# Fitting a nanobody to a bacterial transcriptional regulator

The surface this nanobody covers is mostly helical, a patch of aliphatic and aromatic side chains bordered by glutamates and lysines. It belongs to the anaerobic benzoate catabolism transcriptional regulator from Bacillus, possibly represented here by a single domain. All structures and binding changes below are computed predictions, not measurements.

Target sequence: MASKEFGLYIKILREEKGFHSQRALSSKIGVSNATIARIERGETSASYETLCKMADVFSIDYRDLVDKQDSFEEPKEMTLHEKLKMLNEGQLRKINQLLDELLKGK

Starting nanobody: QLQLVESGGGLVQAGGSMRLSCAASRNIRRFLMGWHRQAPGKQRELVAKILGDVSQYADSVKGRFTISRDNTKNTVYLQMNSLKVEDTAVYYCAADRPSDDETYWGQGTQVTVSS

Co-folded model of the target and the binder:
């Protein structure tokens, strides 16, 4: 979910845009300093509303920030069971055929 | 493991331009990429860094150097313009991923600016 890489990205972006402290940004966009601090430390993801407010004061497209947050967050690693639930019947048949081959060689 | 290979260094006259490249052995999307330099008898110093599409520069190179990246080639560039003799150094590519707490370094490439 939250990522340290996105947090660092936001810190660098904030500084590049002239907000030399977390409080300077939080005051400008109307969120708590703690909210900015947690985002920059990678402890929480930024909400959609917070991303929009940041994008506005940074004069960038909010969709760029949403995409950056998504691209830096690593997907949760899925268990085998969860992966199998995502497959259609044709895909499951292919996987079962592979398993049959592996078990036969053992 | 991430390997970095610099290229593009050499000899150039003051006022000239040079572009350094750093090719990475795998995807660098989540890495803080940077260029550092070390002049003889001095400590290694940060020149520029980039994460995603945001970048920062040392004051001594602002307006003259530009860091950029091409994620499809896993490559980071340093465009150096208006070069000065003071820019003479070995330039190192570095990669750091905050989640891993590891820094990877290239072998370095010599840049020599003659007057």
């Amino acid at each position: 979910m939250a990522s340290k890489e996105f947090g660092l990205y936001i810190k660098i972006l904030r500084e590049e845009k002239g907000f030399h402290s977390q409080r300077a940004l939080s005051s400008k966009i109307g969120v708590s300093n703690a909210t900015i601090a947690r985002i920059e430390r990678g402890e929480t993801s930024a909400s959609y509303e917070t991303l929009c407010k940041m994008a506005d004061v940074f004069s960038i497209d909010y969709r760029d920030l949403v995409d950056k947050q998504d691209s830096f967050e690593e997907p949760k690693e899925m268990t085998l069971h969860e992966k199998l639930k995502m497959l259609n019947e044709g895909q499951l048949r292919k996987i079962n055929q592979l398993l049959d081959e592996l078990l036969k060689g053992k | 493991q991430l390997q970095l290979v610099e290229s593009g260094g050499g000899l150039v006259q003051a006022g000239g331009s040079m572009r350094l490249s750093c090719a990475a052995s795998r995807n660098i999307r989540r890495f803080l990429m940077g260029w550092h330099r070390q002049a003889p008898g001095k400590q290694r110093e940060l020149v520029a860094k980039i994460l995603g599409d945001v970048s920062q520069y040392a004051d001594s190179v602002k307006g003259r150097f530009t860091i950029s990246r091409d994620n499809t080639k896993n490559t980071v560039y340093l465009q150096m313009n208006s070069l000065k003799v003071e820019d003479t150094a070995v330039y190192y590519c570095a990669a750091d991923r905050p989640s891993d707490d590891e820094t990877y370094w290239g072998q370095g490439t010599q840049v020599t600016v003659s007057s």

Numbering is sequential along each chain, not by an antibody scheme. At the start, the binder's CDR1 loop meets target Ser71 through Glu74, CDR2 lies across the patch around target Tyr9 and Ile12, and CDR3 reaches target Lys4, Glu5 and Leu8. Every mutation is in the binder, and each mutant is made from, and compared with, the best design so far.

## 1. Ser99 to Arg

What happens if we change Ser99 to Arg in CDR3?

Result: Predicted binding is weaker. Serine hydrogen-bonds to target Glu5 through both backbone and side chain. Arginine might seem a natural partner for glutamate, but the mutant cannot be placed reliably, so its contacts are unknown. We keep the starting design.

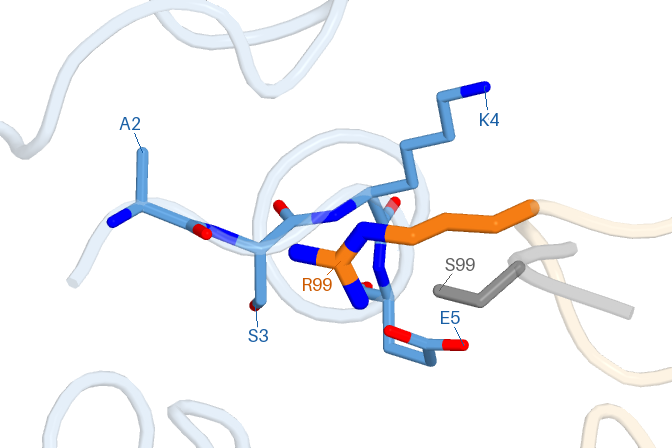
Ser99 to Arg, overlaid on the earlier pose near target Lys4 and Glu5, with the old side chain gray, the new one orange and target residues blue. The close-ups each come from a single predicted structure, whose polar contacts are dashed; only those that persist from model to model count as bonds in the text.

## 2. Gly52 to Ser

What does Gly52 to Ser do in CDR2?

Result: The mutant is predicted to bind better. Glycine only grazes target Tyr9, Lys68 and Phe72, whereas serine rests against Tyr9 and hydrogen-bonds to Lys68, probably making use of spare room. Binder Ser55 also gains a backbone hydrogen bond to target Glu16. This becomes the best design so far.

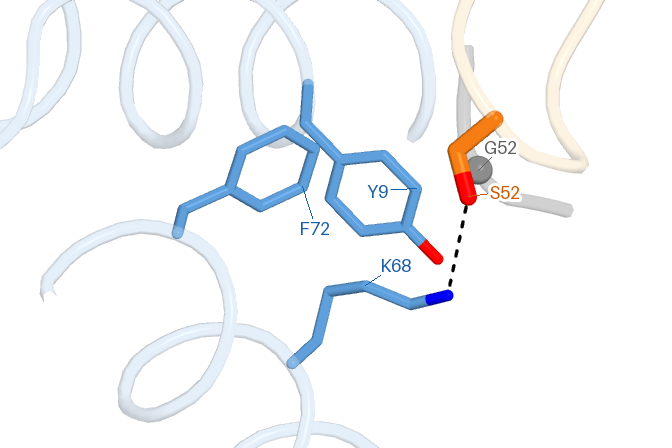
Gly52 to Ser beside target Tyr9, Lys68 and Phe72.

## 3. Ser55 to Arg

How does a positive charge fare in CDR2, with Ser55 to Arg?

Result: Predicted binding is about the same. The backbone hydrogen bond to target Glu16 disappears, and arginine merely brushes Ile12 and Glu16, forming no salt bridge. The contacts do not explain why the loss costs so little. Ser55 stays.

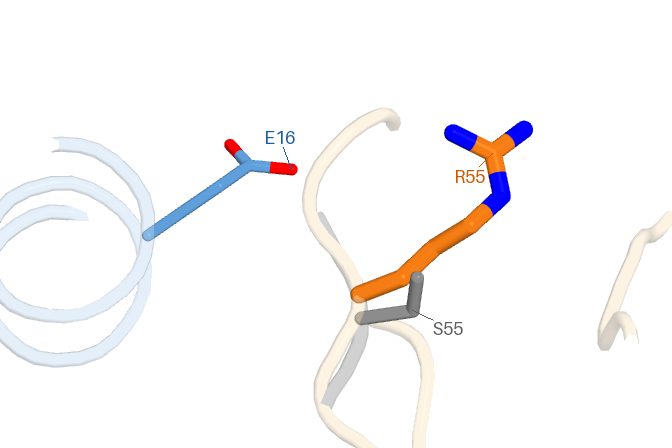
Ser55 to Arg beside target Glu16.

## 4. Gln56 to Pro and Pro98 to Leu

What if we pair Gln56 to Pro in CDR2 with Pro98 to Leu in CDR3?

Result: The predicted effect is strongly negative. Gln56 lies against target Ile12 and hydrogen-bonds to Glu15, while Pro98 sits on target Lys4 and Glu5. The mutant has no dependable placement. Adding or removing proline could reshape either loop, so we cannot assign the blame, and we keep neither mutation.

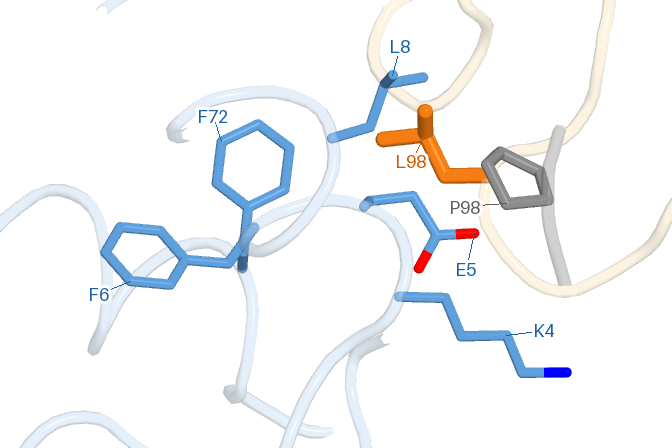
Pro98 to Leu, overlaid on the earlier pose near target Lys4, Glu5 and Leu8.

## 5. Val54 to His

How does CDR2 respond to a ring, with Val54 to His?

Result: This mutant is predicted to bind far more weakly. Valine nestles among target Tyr9, Ile12, Leu13 and Glu16. Histidine may be too bulky or polar for this largely hydrophobic spot, though no trustworthy pose is available to show it.

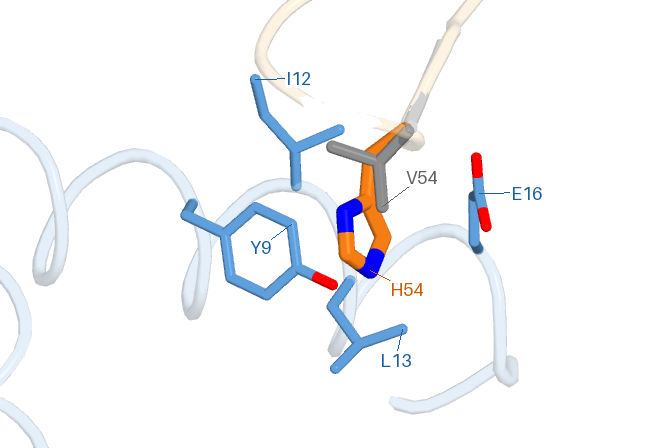
Val54 to His, overlaid on the earlier pose among target Tyr9, Ile12, Leu13 and Glu16.

## 6. Val54 to Gly

And if we remove that side chain, with Val54 to Gly?

Result: Predicted binding is much weaker, and the complex is uncertain. Glycine offers no side chain to target Tyr9, Ile12 and Leu13, and it may also loosen the loop.

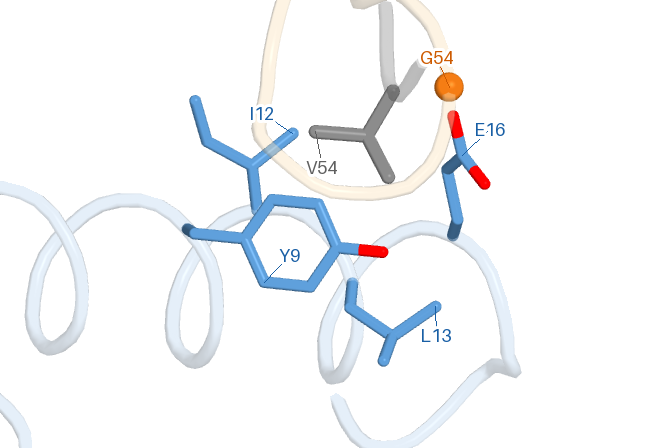
Val54 to Gly, overlaid on the earlier pose among target Tyr9, Ile12, Leu13 and Glu16.

## 7. Val54 to Asn

What about Val54 to Asn, closer to valine in size?

Result: The mutation is predicted to be very harmful. Asparagine's contacts cannot be established, but burying an amide against hydrophobic side chains would plausibly be costly. Val54 remains in the best design so far.

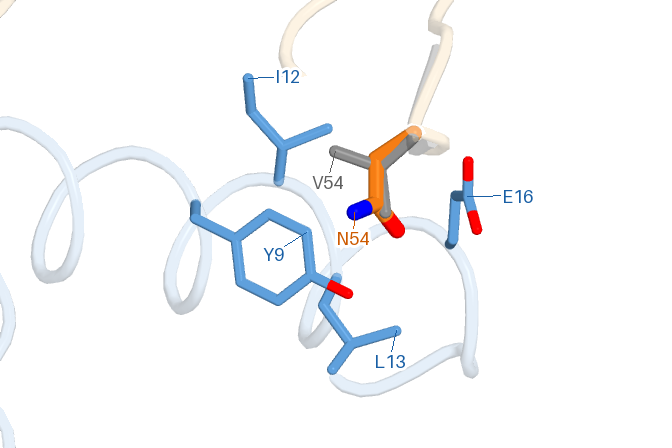
Val54 to Asn, overlaid on the earlier pose among target Tyr9, Ile12, Leu13 and Glu16.

## 8. Asp53 to Val

Next door in CDR2, what follows from Asp53 to Val?

Result: The mutant is predicted to bind far worse and has no reliable pose. Aspartate hydrogen-bonds to target Tyr9, and in the starting design it also forms a salt bridge with Lys68. Valine's side chain can do neither, which likely explains the loss. Asp53 stays.

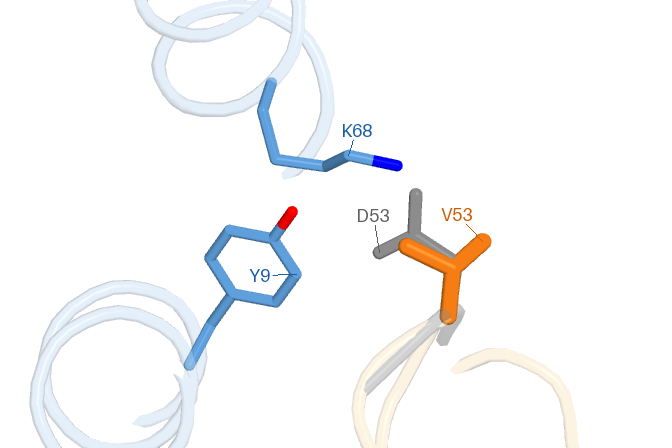
Asp53 to Val, overlaid on the earlier pose near target Tyr9 and Lys68.

## 9. Arg30 to Gln, Ser52 to Phe and Ser99 to Tyr

What if every CDR changes, through Arg30 to Gln, Ser52 to Phe and Ser99 to Tyr?

Result: Together they are predicted to be very harmful. Arg30 hydrogen-bonds to the target backbone at Ser71 and Glu74, Ser52 to target Lys68, and Ser99 to target Glu5. Aromatic rings may crowd the serine sites, but the new arrangement is unresolved and no single cause is isolated. None is kept.

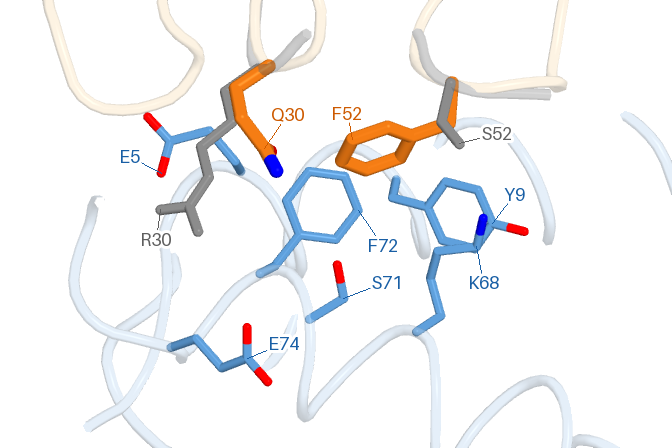
Arg30 to Gln and Ser52 to Phe, overlaid on the earlier pose near target Tyr9, Lys68, Ser71, Phe72 and Glu74.

## 10. Pro98 to Gly

What comes of making CDR3 more flexible, with Pro98 to Gly?

Result: The predicted effect is negative. Proline presses against target Lys4 and Glu5, which glycine scarcely reaches. Backbone hydrogen bonds from binder Ser99 to target Glu5 and binder Ser55 to target Glu16 also vanish. The ring probably supplies both contact and loop shape, and we retain it.

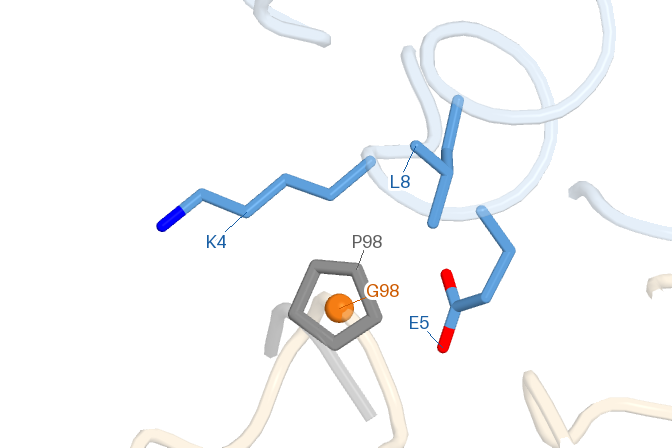
Pro98 to Gly beside target Lys4, Glu5 and Leu8.

## 11. Pro98 to Glu and Ser99 to Tyr

How do Pro98 to Glu and Ser99 to Tyr work as a pair?

Result: Predicted binding is far weaker. Both original residues engage target Glu5, and neither replacement can be located with confidence. Losing proline's rigidity or bringing a negative charge near Glu5 could contribute. The pair is dropped.

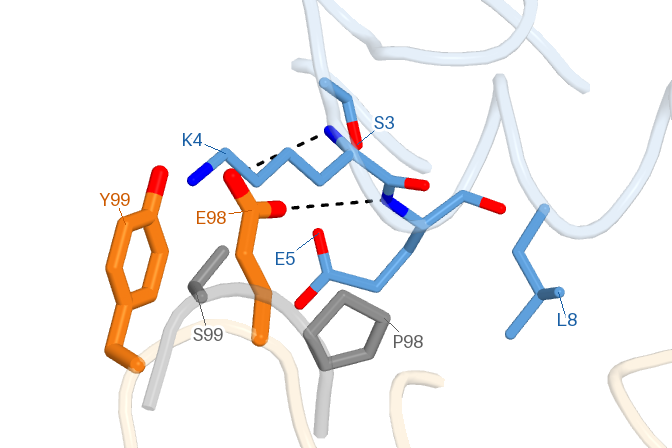
Pro98 to Glu and Ser99 to Tyr near target Ser3, Lys4, Glu5 and Leu8.

## 12. Val54 to Met, Ser55 to Lys and Gln56 to His

What happens when CDR2 takes Val54 to Met, Ser55 to Lys and Gln56 to His?

Result: The mutant is predicted to bind much worse. The original stretch covers target Tyr9, Ile12 and Leu13 and hydrogen-bonds to Glu15 and Glu16. Methionine may be too long here, but with simultaneous mutations and no settled pose, that is conjecture. We keep none of them.

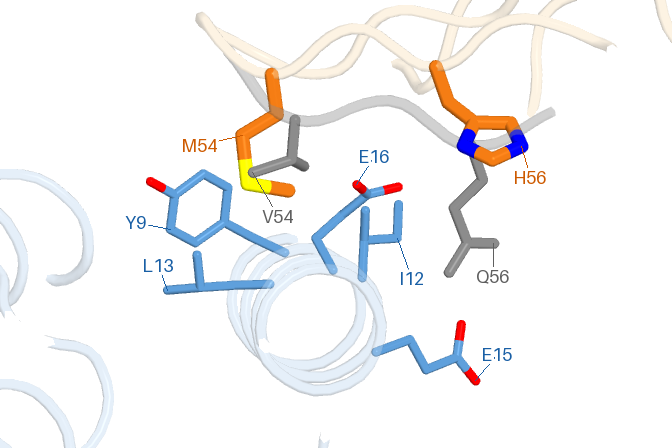
Val54 to Met and Gln56 to His near target Tyr9, Ile12, Leu13, Glu15 and Glu16.

## 13. Val54 to Ala

Where does Val54 to Ala leave us?

Result: This mutant is predicted to bind more tightly. Alanine keeps valine's contacts with target Tyr9, Ile12 and Leu13 but no longer presses on Glu16. Taken with glycine, histidine and asparagine, this suggests a snug site that needs a nonpolar side chain and fits a methyl group most comfortably. Ala54 joins Ser52 in the best design so far.

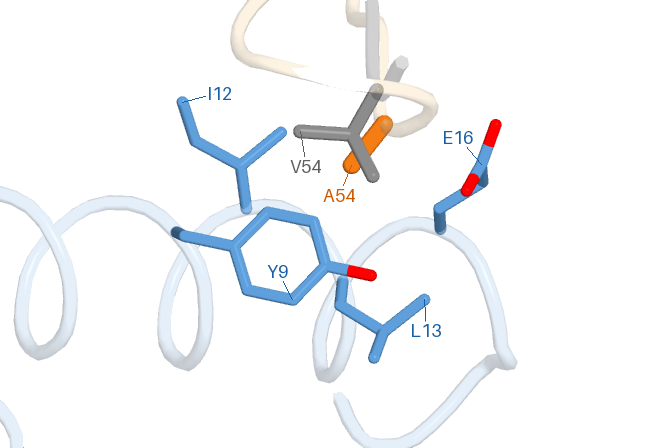
Val54 to Ala among target Tyr9, Ile12, Leu13 and Glu16.

## 14. Arg30 to Trp, Leu32 to Val and Leu51 to Val

What do Arg30 to Trp and Leu32 to Val in CDR1 do alongside Leu51 to Val in CDR2?

Result: The combination is predicted to be harmful. Trp30 lies against target Ser71, Phe72 and Glu74 but lacks arginine's hydrogen bond to the Ser71 backbone. Val32 touches target Glu5 as well as Leu8, and Val51 keeps leucine's partners, target Leu8, Tyr9 and Phe72. Binder Ala54 loses touch with target Leu13. These losses may outweigh the gains, which include a salt bridge from binder Glu102 to target Lys76, but the contacts give no clear answer. The mutant is set aside.

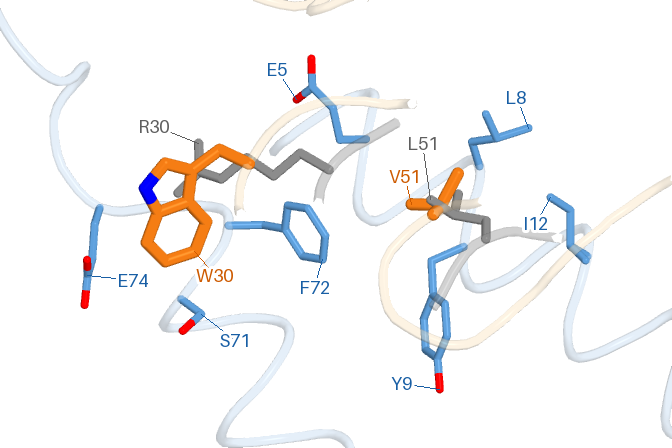
Arg30 to Trp and Leu51 to Val near target Leu8, Tyr9, Ser71, Phe72 and Glu74.

## 15. Leu51 to Ile and Asp96 to Thr

What about Leu51 to Ile in CDR2 with Asp96 to Thr in CDR3?

Result: The predicted effect is positive. Isoleucine keeps target Leu8 and Tyr9 and trades Phe72 for Ile12, while binder Lys49 gains contact with target Ile12 and binder Ser52 with target Phe72. Its branching may suit the helix better. Neither residue at position 96 touches the target steadily, but removing that charge could act indirectly, so the credit cannot be divided. Both mutations carry forward.

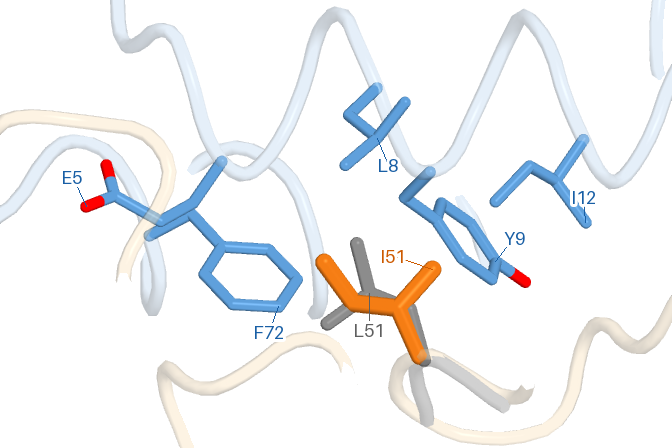
Leu51 to Ile among target Glu5, Leu8, Tyr9, Ile12 and Phe72.

## 16. Ser52 to Gly, Ser55 to Thr and Ser99 to Arg

What follows from combining Ser52 to Gly, Ser55 to Thr and Ser99 to Arg?

Result: Predicted binding is stronger, and all are kept. Where Ser55 now hydrogen-bonds to target Glu16 through its side chain, threonine uses its backbone too. Binder Arg29 also gains a hydrogen bond to the backbone of target Ser71. Yet Gly52 gives up the bond to target Lys68, and Arg99 loses the bond to target Glu5 and only skims Lys4. Since serine was favored at both positions earlier, Thr55 is a tempting explanation, but it is never tested alone and the surrounding design has changed.

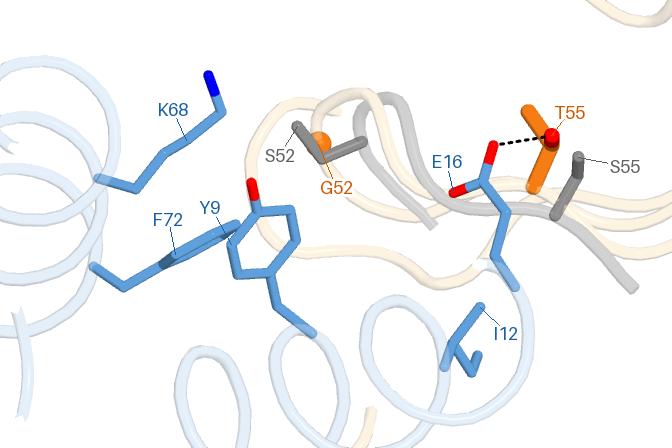
Ser52 to Gly and Ser55 to Thr near target Tyr9, Ile12, Glu16, Lys68 and Phe72.

## What this target wants

The best design overall is mutant 16, which is predicted to bind far better than the start and has a confidently modelled interface. It carries Leu51 to Ile, Val54 to Ala, Ser55 to Thr, Asp96 to Thr and Ser99 to Arg, with position 52 back at glycine.

Final nanobody: QLQLVESGGGLVQAGGSMRLSCAASRNIRRFLMGWHRQAPGKQRELVAKIIGDATQYADSVKGRFTISRDNTKNTVYLQMNSLKVEDTAVYYCAATRPRDDETYWGQGTQVTVSS

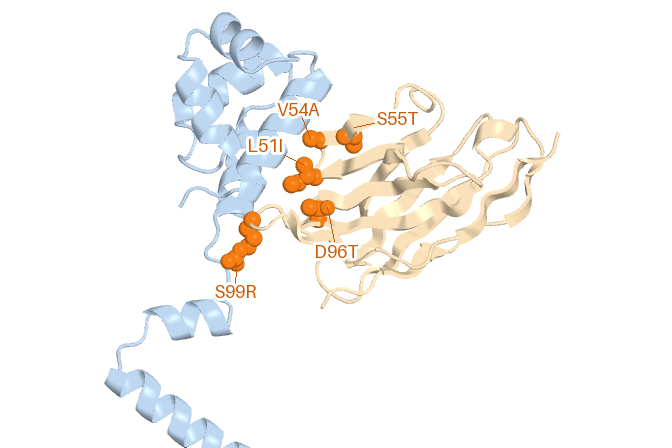
The whole final complex, with the target pale blue, the binder pale orange and side chains that differ from the start as orange spheres.

The predictions favor an interface centered on CDR2, with aliphatic side chains on target Leu8, Tyr9, Ile12 and Leu13. Binder Ile51 and Ala54 fill this role, flanked by Leu32. Position 54 does best small and nonpolar, without shrinking to glycine.

Around that center, the favored design is polar: binder Asp53 meets target Tyr9 and Lys68, Thr55 meets target Glu16, and Gln56 meets target Glu15. Binder Arg29 and Arg30 hydrogen-bond to the target backbone from Ser71 to Glu74, while the rigid Pro98 holds CDR3 against target Lys4, Glu5 and Leu8. Choices at binder positions 52 and 99 need to be judged together with the accompanying mutations.

The predictions argue against bulky or polar residues at 54, a hydrophobic replacement for Asp53, and giving up Pro98. They also give no support to adding arginine simply because a target glutamate is nearby.